# Editing a minibinder against a Synechocystis VOC domain protein

Target, a VOC domain-containing protein from Synechocystis: MVFCKKAFLTIGTVHFAEVVAFYQCLLEQQPHPYAPVHYAEFHLPGMALAIFSPHSDHVQEFSCSDPSGFSLCLEVADLTTAIANIAEFHPSILKNSIIDASHGREIYLYDPAGNRLILHESC

Starting binder, a helical minibinder of 68 residues: SSAEEAAELREQIKELEEYEKKADERFKKFEKEHPDEGSAPGFQKMKKRFQKILRNMIKELKKLLAAQ

In silico complex, binder last:
């Protein structure tokens, strides 16, 4: 049994600065707290997203993103507008397909370390 | 240690400079393949904003390295 006071998502990556730059642009937010090279924390509605550089003993665990069931899902008001804005700095999103589903529509994208994000618009 | 921190800073600077180069290549490719969209003021504004974020991060890391 685990009692926790708070939950948030962490991304460990050997590509710390690239990944931080990506999320800084994506979220239009400066990270707080921020320790260059080491740690950056972004604040989403209802949770934090933290980026960290792995300790040298664990670098291999974070050197690439293999296929995973985890994704960061961002609910957006207007998927078409979000895609257009993201394409301006991350044009590879334009290669991905919009997926229609019973709960709305969505698109996948990947950060510089290969972690999947899902932009979802509810119907 | 100071030597380990300097090595990490140099590696992060190198990776950011490579990321900047790859992003510039992707922007040029998009502008060539989609000239109407690539010349639009919105695209150019966001491209420059992303380039500025990268340049500022590189500049700050180089300042930290020089202080080592």
């Amino acid at each position: 049994m685990v009692f926790c006071k708070k939950a948030f998502l962490t991304i460990g990556t050997v590509h710390f600065a690239e990944v931080v730059a990506f999320y800084q642009c994506l979220l239009e937010q400066q990270p707080h707290p921020y320790a260059p090279v080491h740690y950056a924390e972004f604040h989403l509605p209802g949770m934090a997203l933290a980026i960290f550089s792995p300790h040298s003993d664990h670098v291999q665990e974070f050197s690439c993103s293999d296929p995973s069931g985890f994704s960061l899902c961002l609910e957006v008001a207007d998927l078409t507008t979000a895609i257009a804005n993201i394409a301006e700095f991350h044009p590879s999103i334009l290669k991905n397909s919009i997926i229609d589903a019973s709960h709305g529509r969505e698109i996948y994208l990947y950060d510089p370390a290969g972690n999947r994000l899902i932009l979802h618009e509810s119907c | 240690s100071s030597a380990e921190e300097a090595a990490e800073l140099r590696e992060q600077i190198k990776e950011l400079e490579e990321y900047e180069k790859k992003a510039d290549e992707r922007f040029k490719k998009f502008e060539k393949e989609h000239p109407d969209e690539g010349s639009a003021p919105g695209f150019q504004k966001m491209k420059k904003r992303f380039q500025k974020i990268l340049r500022n991060m590189i500049k700050e890391l180089k300042k930290l390295l020089a202080a080592q």

The site centered on the target helix carrying A17, E18, A21 and C25, flanked by a loop with P36 and V37 and another helix with E88 and F89. The binder lay against it with helices 1 and 3.

Every structure and outcome here was computed by prediction, and none was measured. Each round edited the parent sequence, meaning the best binder up to that point.

## Round 1: L61V

Incorporating L61V was predicted to reduce affinity. Binder L61, in helix 3, only grazed target P36 and V37, yet the valine variant could not be placed reliably. So light a contact hardly explained the loss, though valine's weaker helix propensity may have contributed.

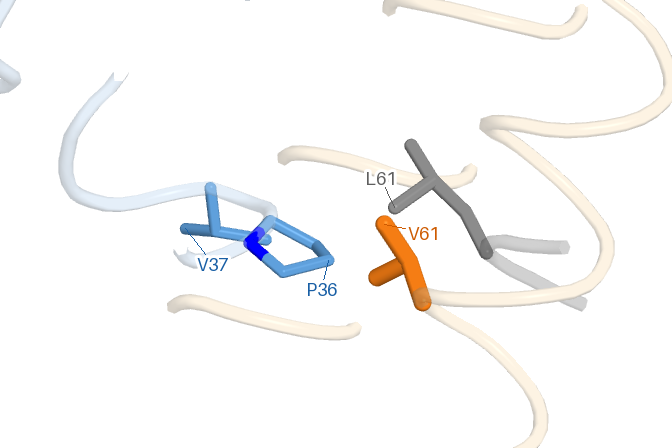
L61V near target P36 and V37, with the old side chain gray, the new one orange and target residues blue. In every panel, a dashed line is a polar contact in that particular model; a bond that most other predictions lack is treated as absent in the text.

## Round 2: E15D/F50L

Predicted binding under E15D/F50L was about preserved, and the parent stayed. In binder helix 1, E15 had sat near the like-charged target E18, whereas D15 hydrogen-bonded to target H15. In helix 3, leucine kept F50's contact with target C25 but not with F89, which binder F27 also lost. A gain and a loss may have cancelled.

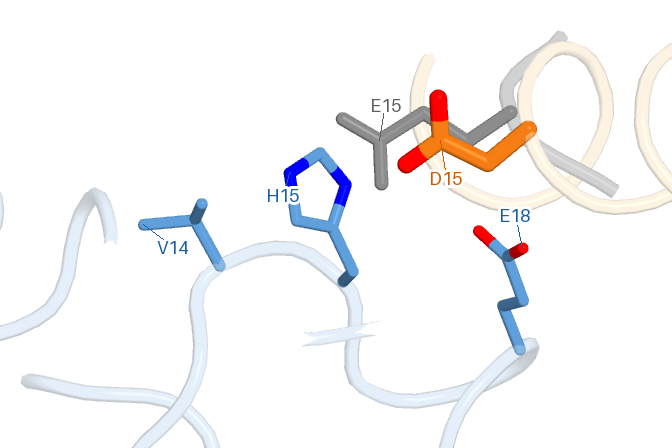
E15D with target V14, H15 and E18.

## Round 3: G42N

The binding outlook for G42N was likely neutral. Binder G42, in helix 3, scarcely met target E88, while asparagine hydrogen-bonded to it. A bond at the rim competes with water, which may be why it earned too little to be kept.

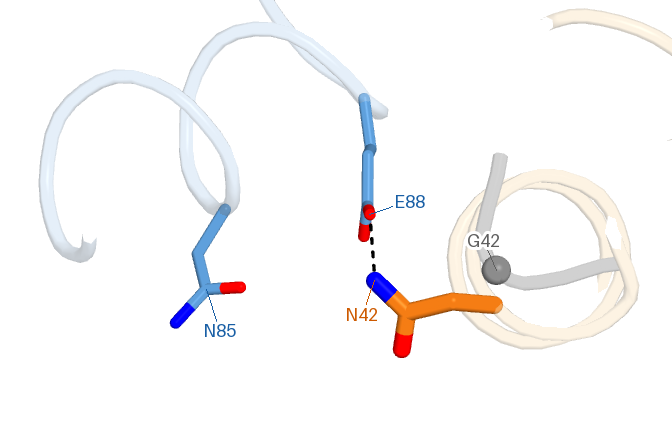
G42N beside target N85 and E88.

## Round 4: L64E

The computed verdict on L64E was detrimental. Binder L64, late in helix 3, had rested on target P36, and the glutamate variant had no dependable pose. A charged side chain was probably a poor cover for the nonpolar proline ring.

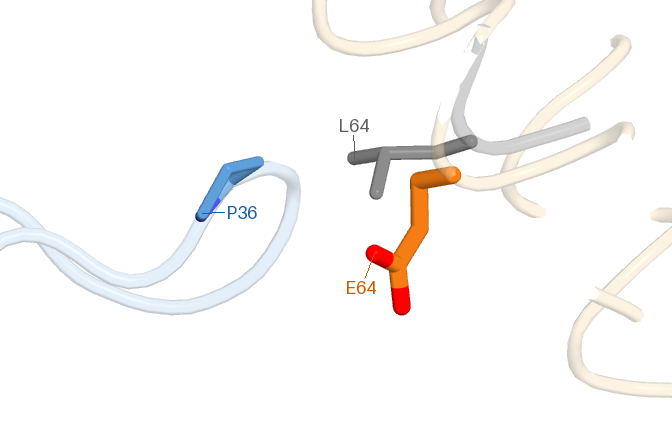
L64E beside target P36.

## Round 5: Q12V/E15Q

Against the parent sequence, the predicted outcome for Q12V/E15Q was a loss, with no trustworthy binding arrangement. Binder Q12, in helix 1, had hydrogen-bonded to the backbone of target A17 and leaned on V37. Valine cannot make that bond, making it the likelier cause, although the simultaneous removal of binder E15's charge left this unresolved.

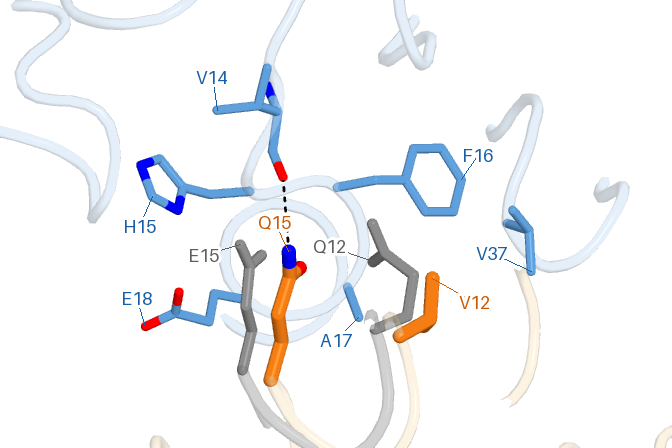
Q12V/E15Q with target V14 through E18 and V37.

## Round 6: M57F

Applied to the parent sequence, M57F was predicted to disfavor binding. Binder M57, in helix 3, had lain across target A17, V20 and A21. Phenylalanine left the pose uncertain, perhaps because a rigid ring could not fit where the helices came close.

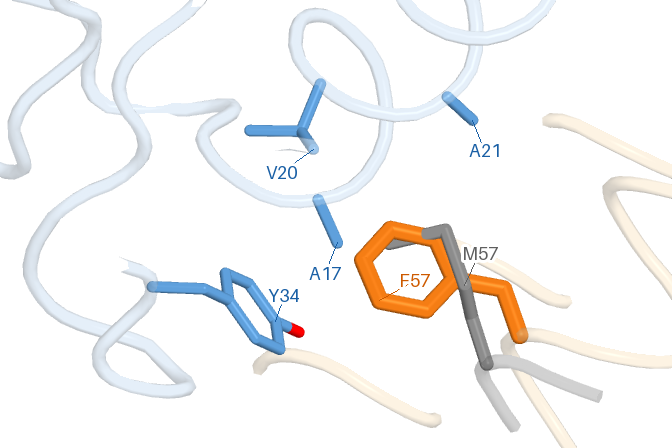
M57F with target A17, V20, A21 and Y34.

## Round 7: F43W

Incorporating F43W was expected to leave affinity about unchanged. Either ring, in binder helix 3, lay against target E88. Contacts appeared elsewhere, including a hydrogen bond from binder R26 to the backbone of target F89, but brought no clear benefit, so F43 stayed.

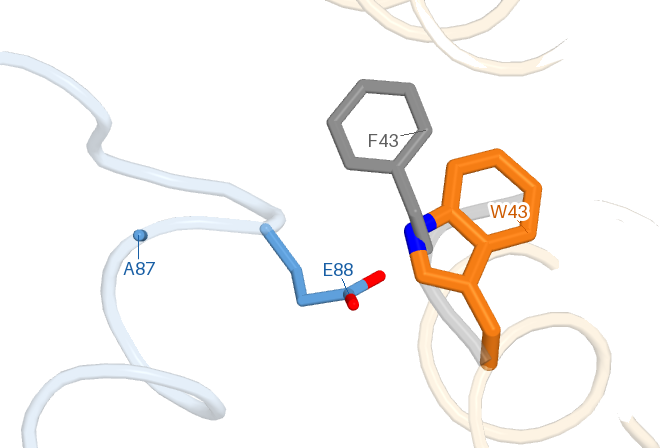
F43W beside target A87 and E88.

## Round 8: E37R/M57L

Modelled binding under E37R/M57L was improved, and both edits were carried forward. Binder position 37, in helix 2, made no lasting target contact before or after. L57 kept only A21 of methionine's target partners, while binder E60 newly met target Y34 and hydrogen-bonded to it.

Leucine may have let helix 3 settle differently, or arginine may have suited the acidic site from a distance. Neither edit was tested alone.

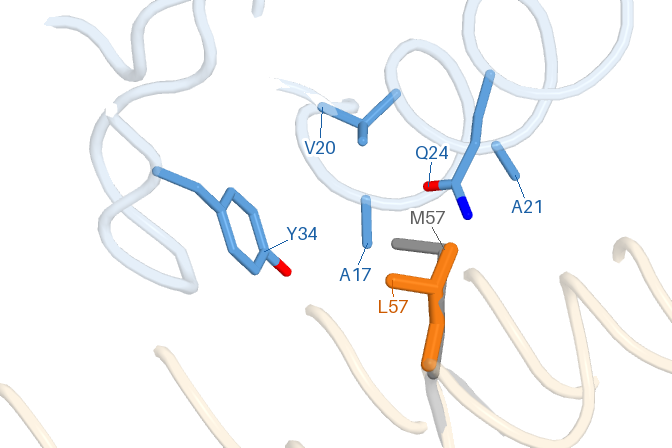
M57L with target A17, V20, A21, Q24 and Y34.

## Round 9: Q12M/F50V

The binding outlook for Q12M/F50V was likely strongly negative, and no convincing pose emerged. Methionine could not reproduce binder Q12's bond to the target A17 backbone, and valine was probably too short to span target C25 and F89 as F50 had. Either could have been responsible.

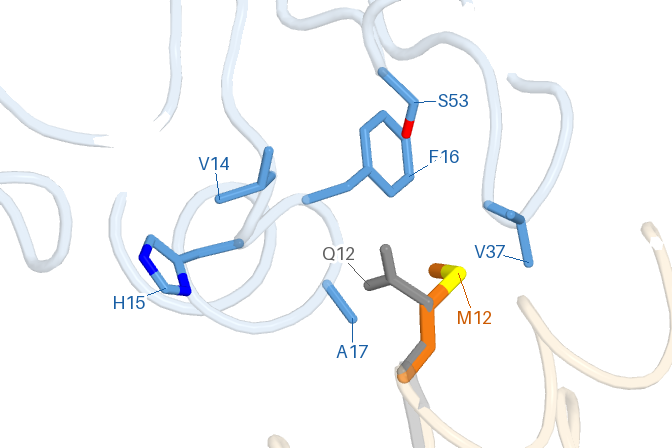
Q12M, laid onto the earlier design's pose, with target V14 through A17, V37 and S53.

## Round 10: E15Q

The computed verdict on E15Q was beneficial, and it joined the parent sequence. Binder E15 had been hydrogen-bonding to target H15, but still sat near the negative E18. Glutamine instead bonded to the backbone of target V14 and rested against E18.

Removing the charge while keeping the length plausibly relieved repulsion. This also pointed to Q12V as the trouble in round 5, though the parent had changed since.

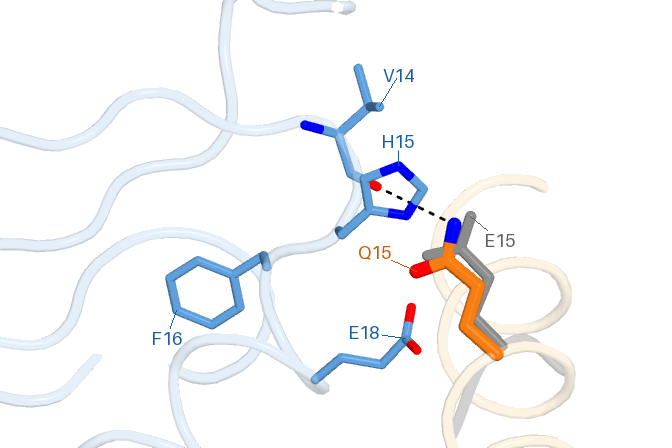
E15Q with target V14, H15, F16 and E18.

## Round 11: G42K

Against the parent sequence, G42K was a predicted wash and was not kept. Binder G42 had brushed target E88, and lysine only brushed N85 and E88, forming no salt bridge. As with asparagine, this position seemed too peripheral to matter.

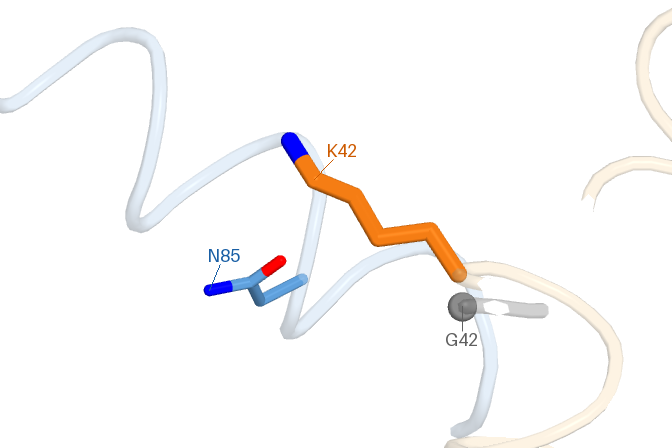
G42K near target N85.

## Round 12: L16Y/R49E

Applied to the parent sequence, L16Y/R49E was predicted to disfavor binding heavily, leaving no reliable pose. Binder L16, in helix 1, had sat on target A17, where tyrosine may have been too bulky. Binder R49, in helix 3, had bonded to the target C25 backbone and formed a salt bridge with E28, which glutamate would repel. The two effects could not be separated.

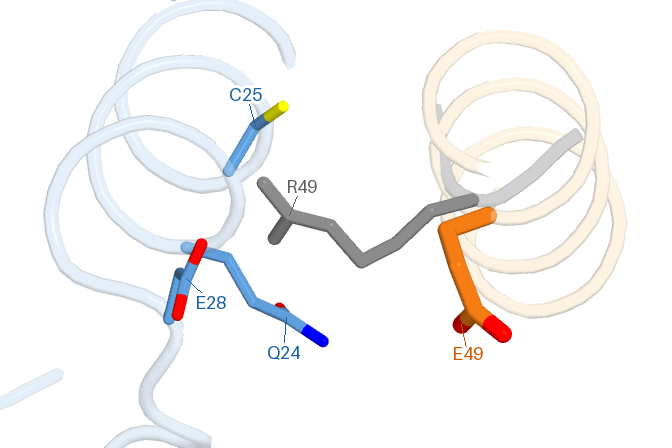
R49E, laid onto the earlier design's pose, with target Q24, C25 and E28.

## Round 13: M46R

Incorporating M46R was predicted to boost affinity, and it was kept. Binder M46, in helix 3, had lain against target E88 and F89. Arginine formed a salt bridge with E88 and both touched and hydrogen-bonded to N85.

That polar match apparently outweighed losses elsewhere: binder Y19 left target P112, binder F27 left target F89, and binder R49 lost its backbone bond to target C25.

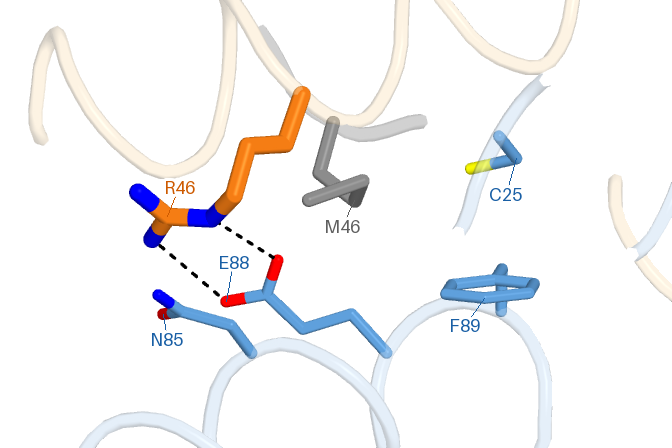
M46R with target C25, N85, E88 and F89.

## Round 14: R26N

Predicted binding under R26N was improved, so it entered the parent sequence. Both residues, in binder helix 1, touched target P91. The visible change lay elsewhere, as binder Y19 regained target P112 and binder F27 regained target F89. The shorter side chain may have let helix 1 sit closer.

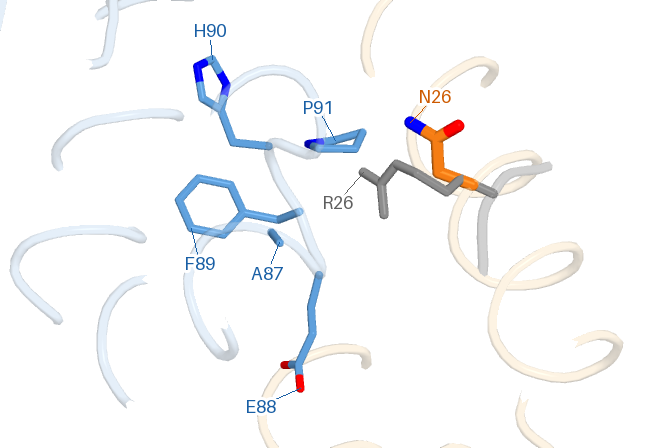
R26N with target A87, E88, F89, H90 and P91.

## Round 15: I53R

The binding outlook for I53R was likely very negative. Binder I53, in helix 3, had nestled among target A21, Q24 and C25. Arginine traded that packing for a bond to the Q24 backbone.

Binder R49 regained its salt bridge with target E28, but binder Q12, Q15 and Y19 lost packing on target V37, E18 and P112, respectively. Losing the central hydrophobic contact seemed to unsettle helix 1 too.

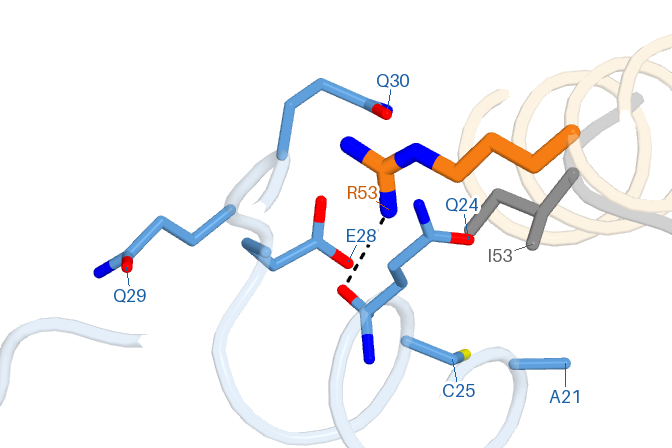
I53R with target A21, Q24, C25, E28, Q29 and Q30.

## Round 16: L16F

The computed verdict on L16F was severely detrimental. Leucine had fitted against target A17, whereas the phenylalanine variant could not be confidently positioned. There was probably no room for a ring, so L16Y alone might have accounted for round 12.

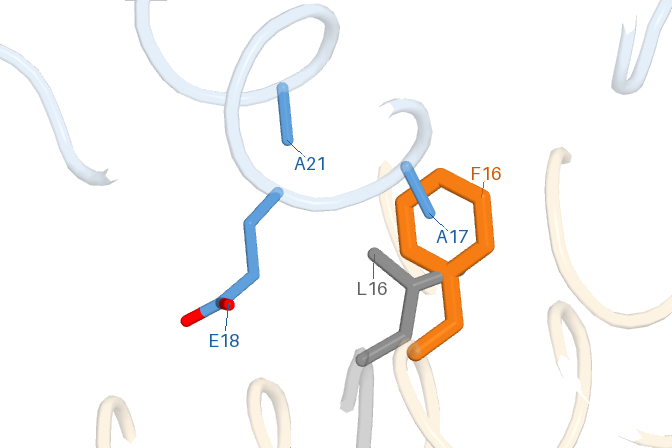
L16F with target A17, E18 and A21.

## Round 17: E11Q

Against the parent sequence, the expected outcome for E11Q was a wash, and E11 stayed. Neither residue, in binder helix 1, held a steady target contact, although binder Q12 lost its bond to the target A17 backbone. Unlike at position 15, there was apparently no close repulsion to relieve.

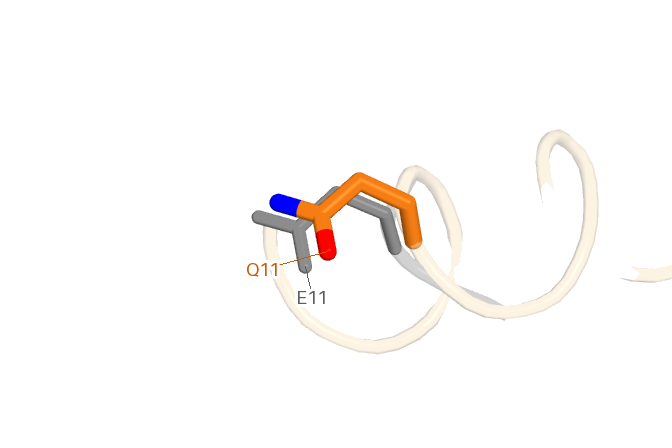
E11Q, with no target residue close enough to draw.

## Round 18: I53D

Applied to the parent sequence, I53D was predicted to disfavor binding sharply. Aspartate hydrogen-bonded to target Q30 but gave up isoleucine's packing on A21, Q24 and C25, while binder Q12 and Y19 lost target V37 and P112. With both charges faring badly, the likely cause was the missing hydrophobic side chain.

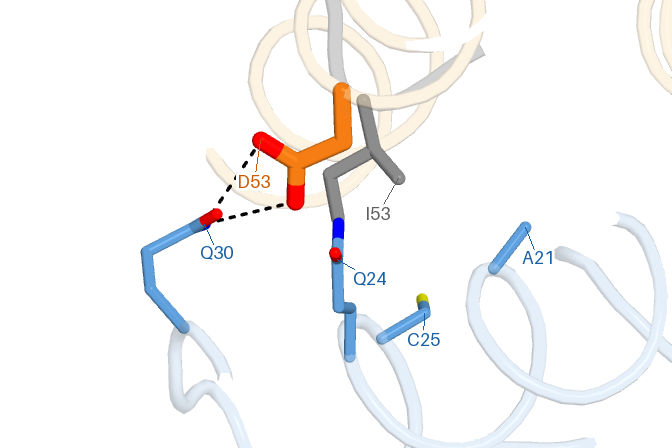
I53D with target A21, Q24, C25 and Q30.

## The final design

The best design was the round 14 sequence, carrying E15Q/R26N/E37R/M46R/M57L. It was predicted to bind far better than the start, with a confidently modelled interface.

Final binder: SSAEEAAELREQIKQLEEYEKKADENFKKFEKEHPDRGSAPGFQKRKKRFQKILRNLIKELKKLLAAQ

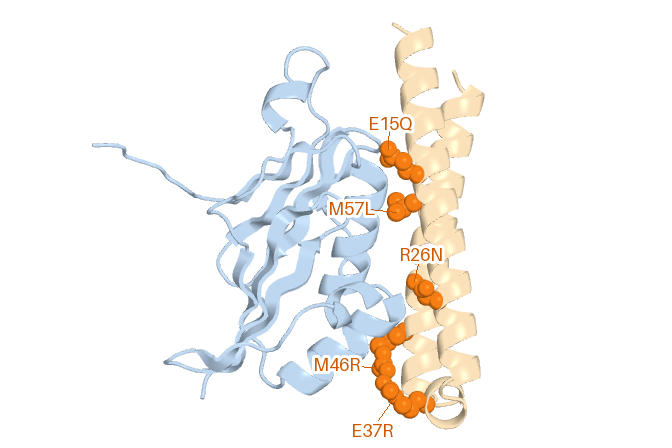
The final complex, with the target pale blue, the binder pale orange and side chains that differ from the start as orange spheres.

## What this target wants from a binder

The predictions favored aliphatic side chains over the target's A17, A21 and C25: binder L16, I53 and L57, the last adopted together with E37R. Aromatic rings at binder 16 or 57 and either charge at 53 fared badly. Binder F50 spanned target C25 and F89; leucine was tolerated there in one paired edit, while the pair containing valine was not.

Near the target's P36 and V37, the predictions favored keeping binder L61 and L64, and probably Q12, though it was only replaced in paired edits. Binder E60 added a hydrogen bond to target Y34.

Around the edges, they favored respecting the target's acids: neutral binder Q15 beside target E18, binder R46 against target N85 and E88, and, less certainly, binder R49 near target E28. Asparagine was preferred to arginine at binder 26, beside target P91. The edits tried at binder 11, 42 and 43 made little predicted difference, and new hydrogen bonds did not make up for lost central packing.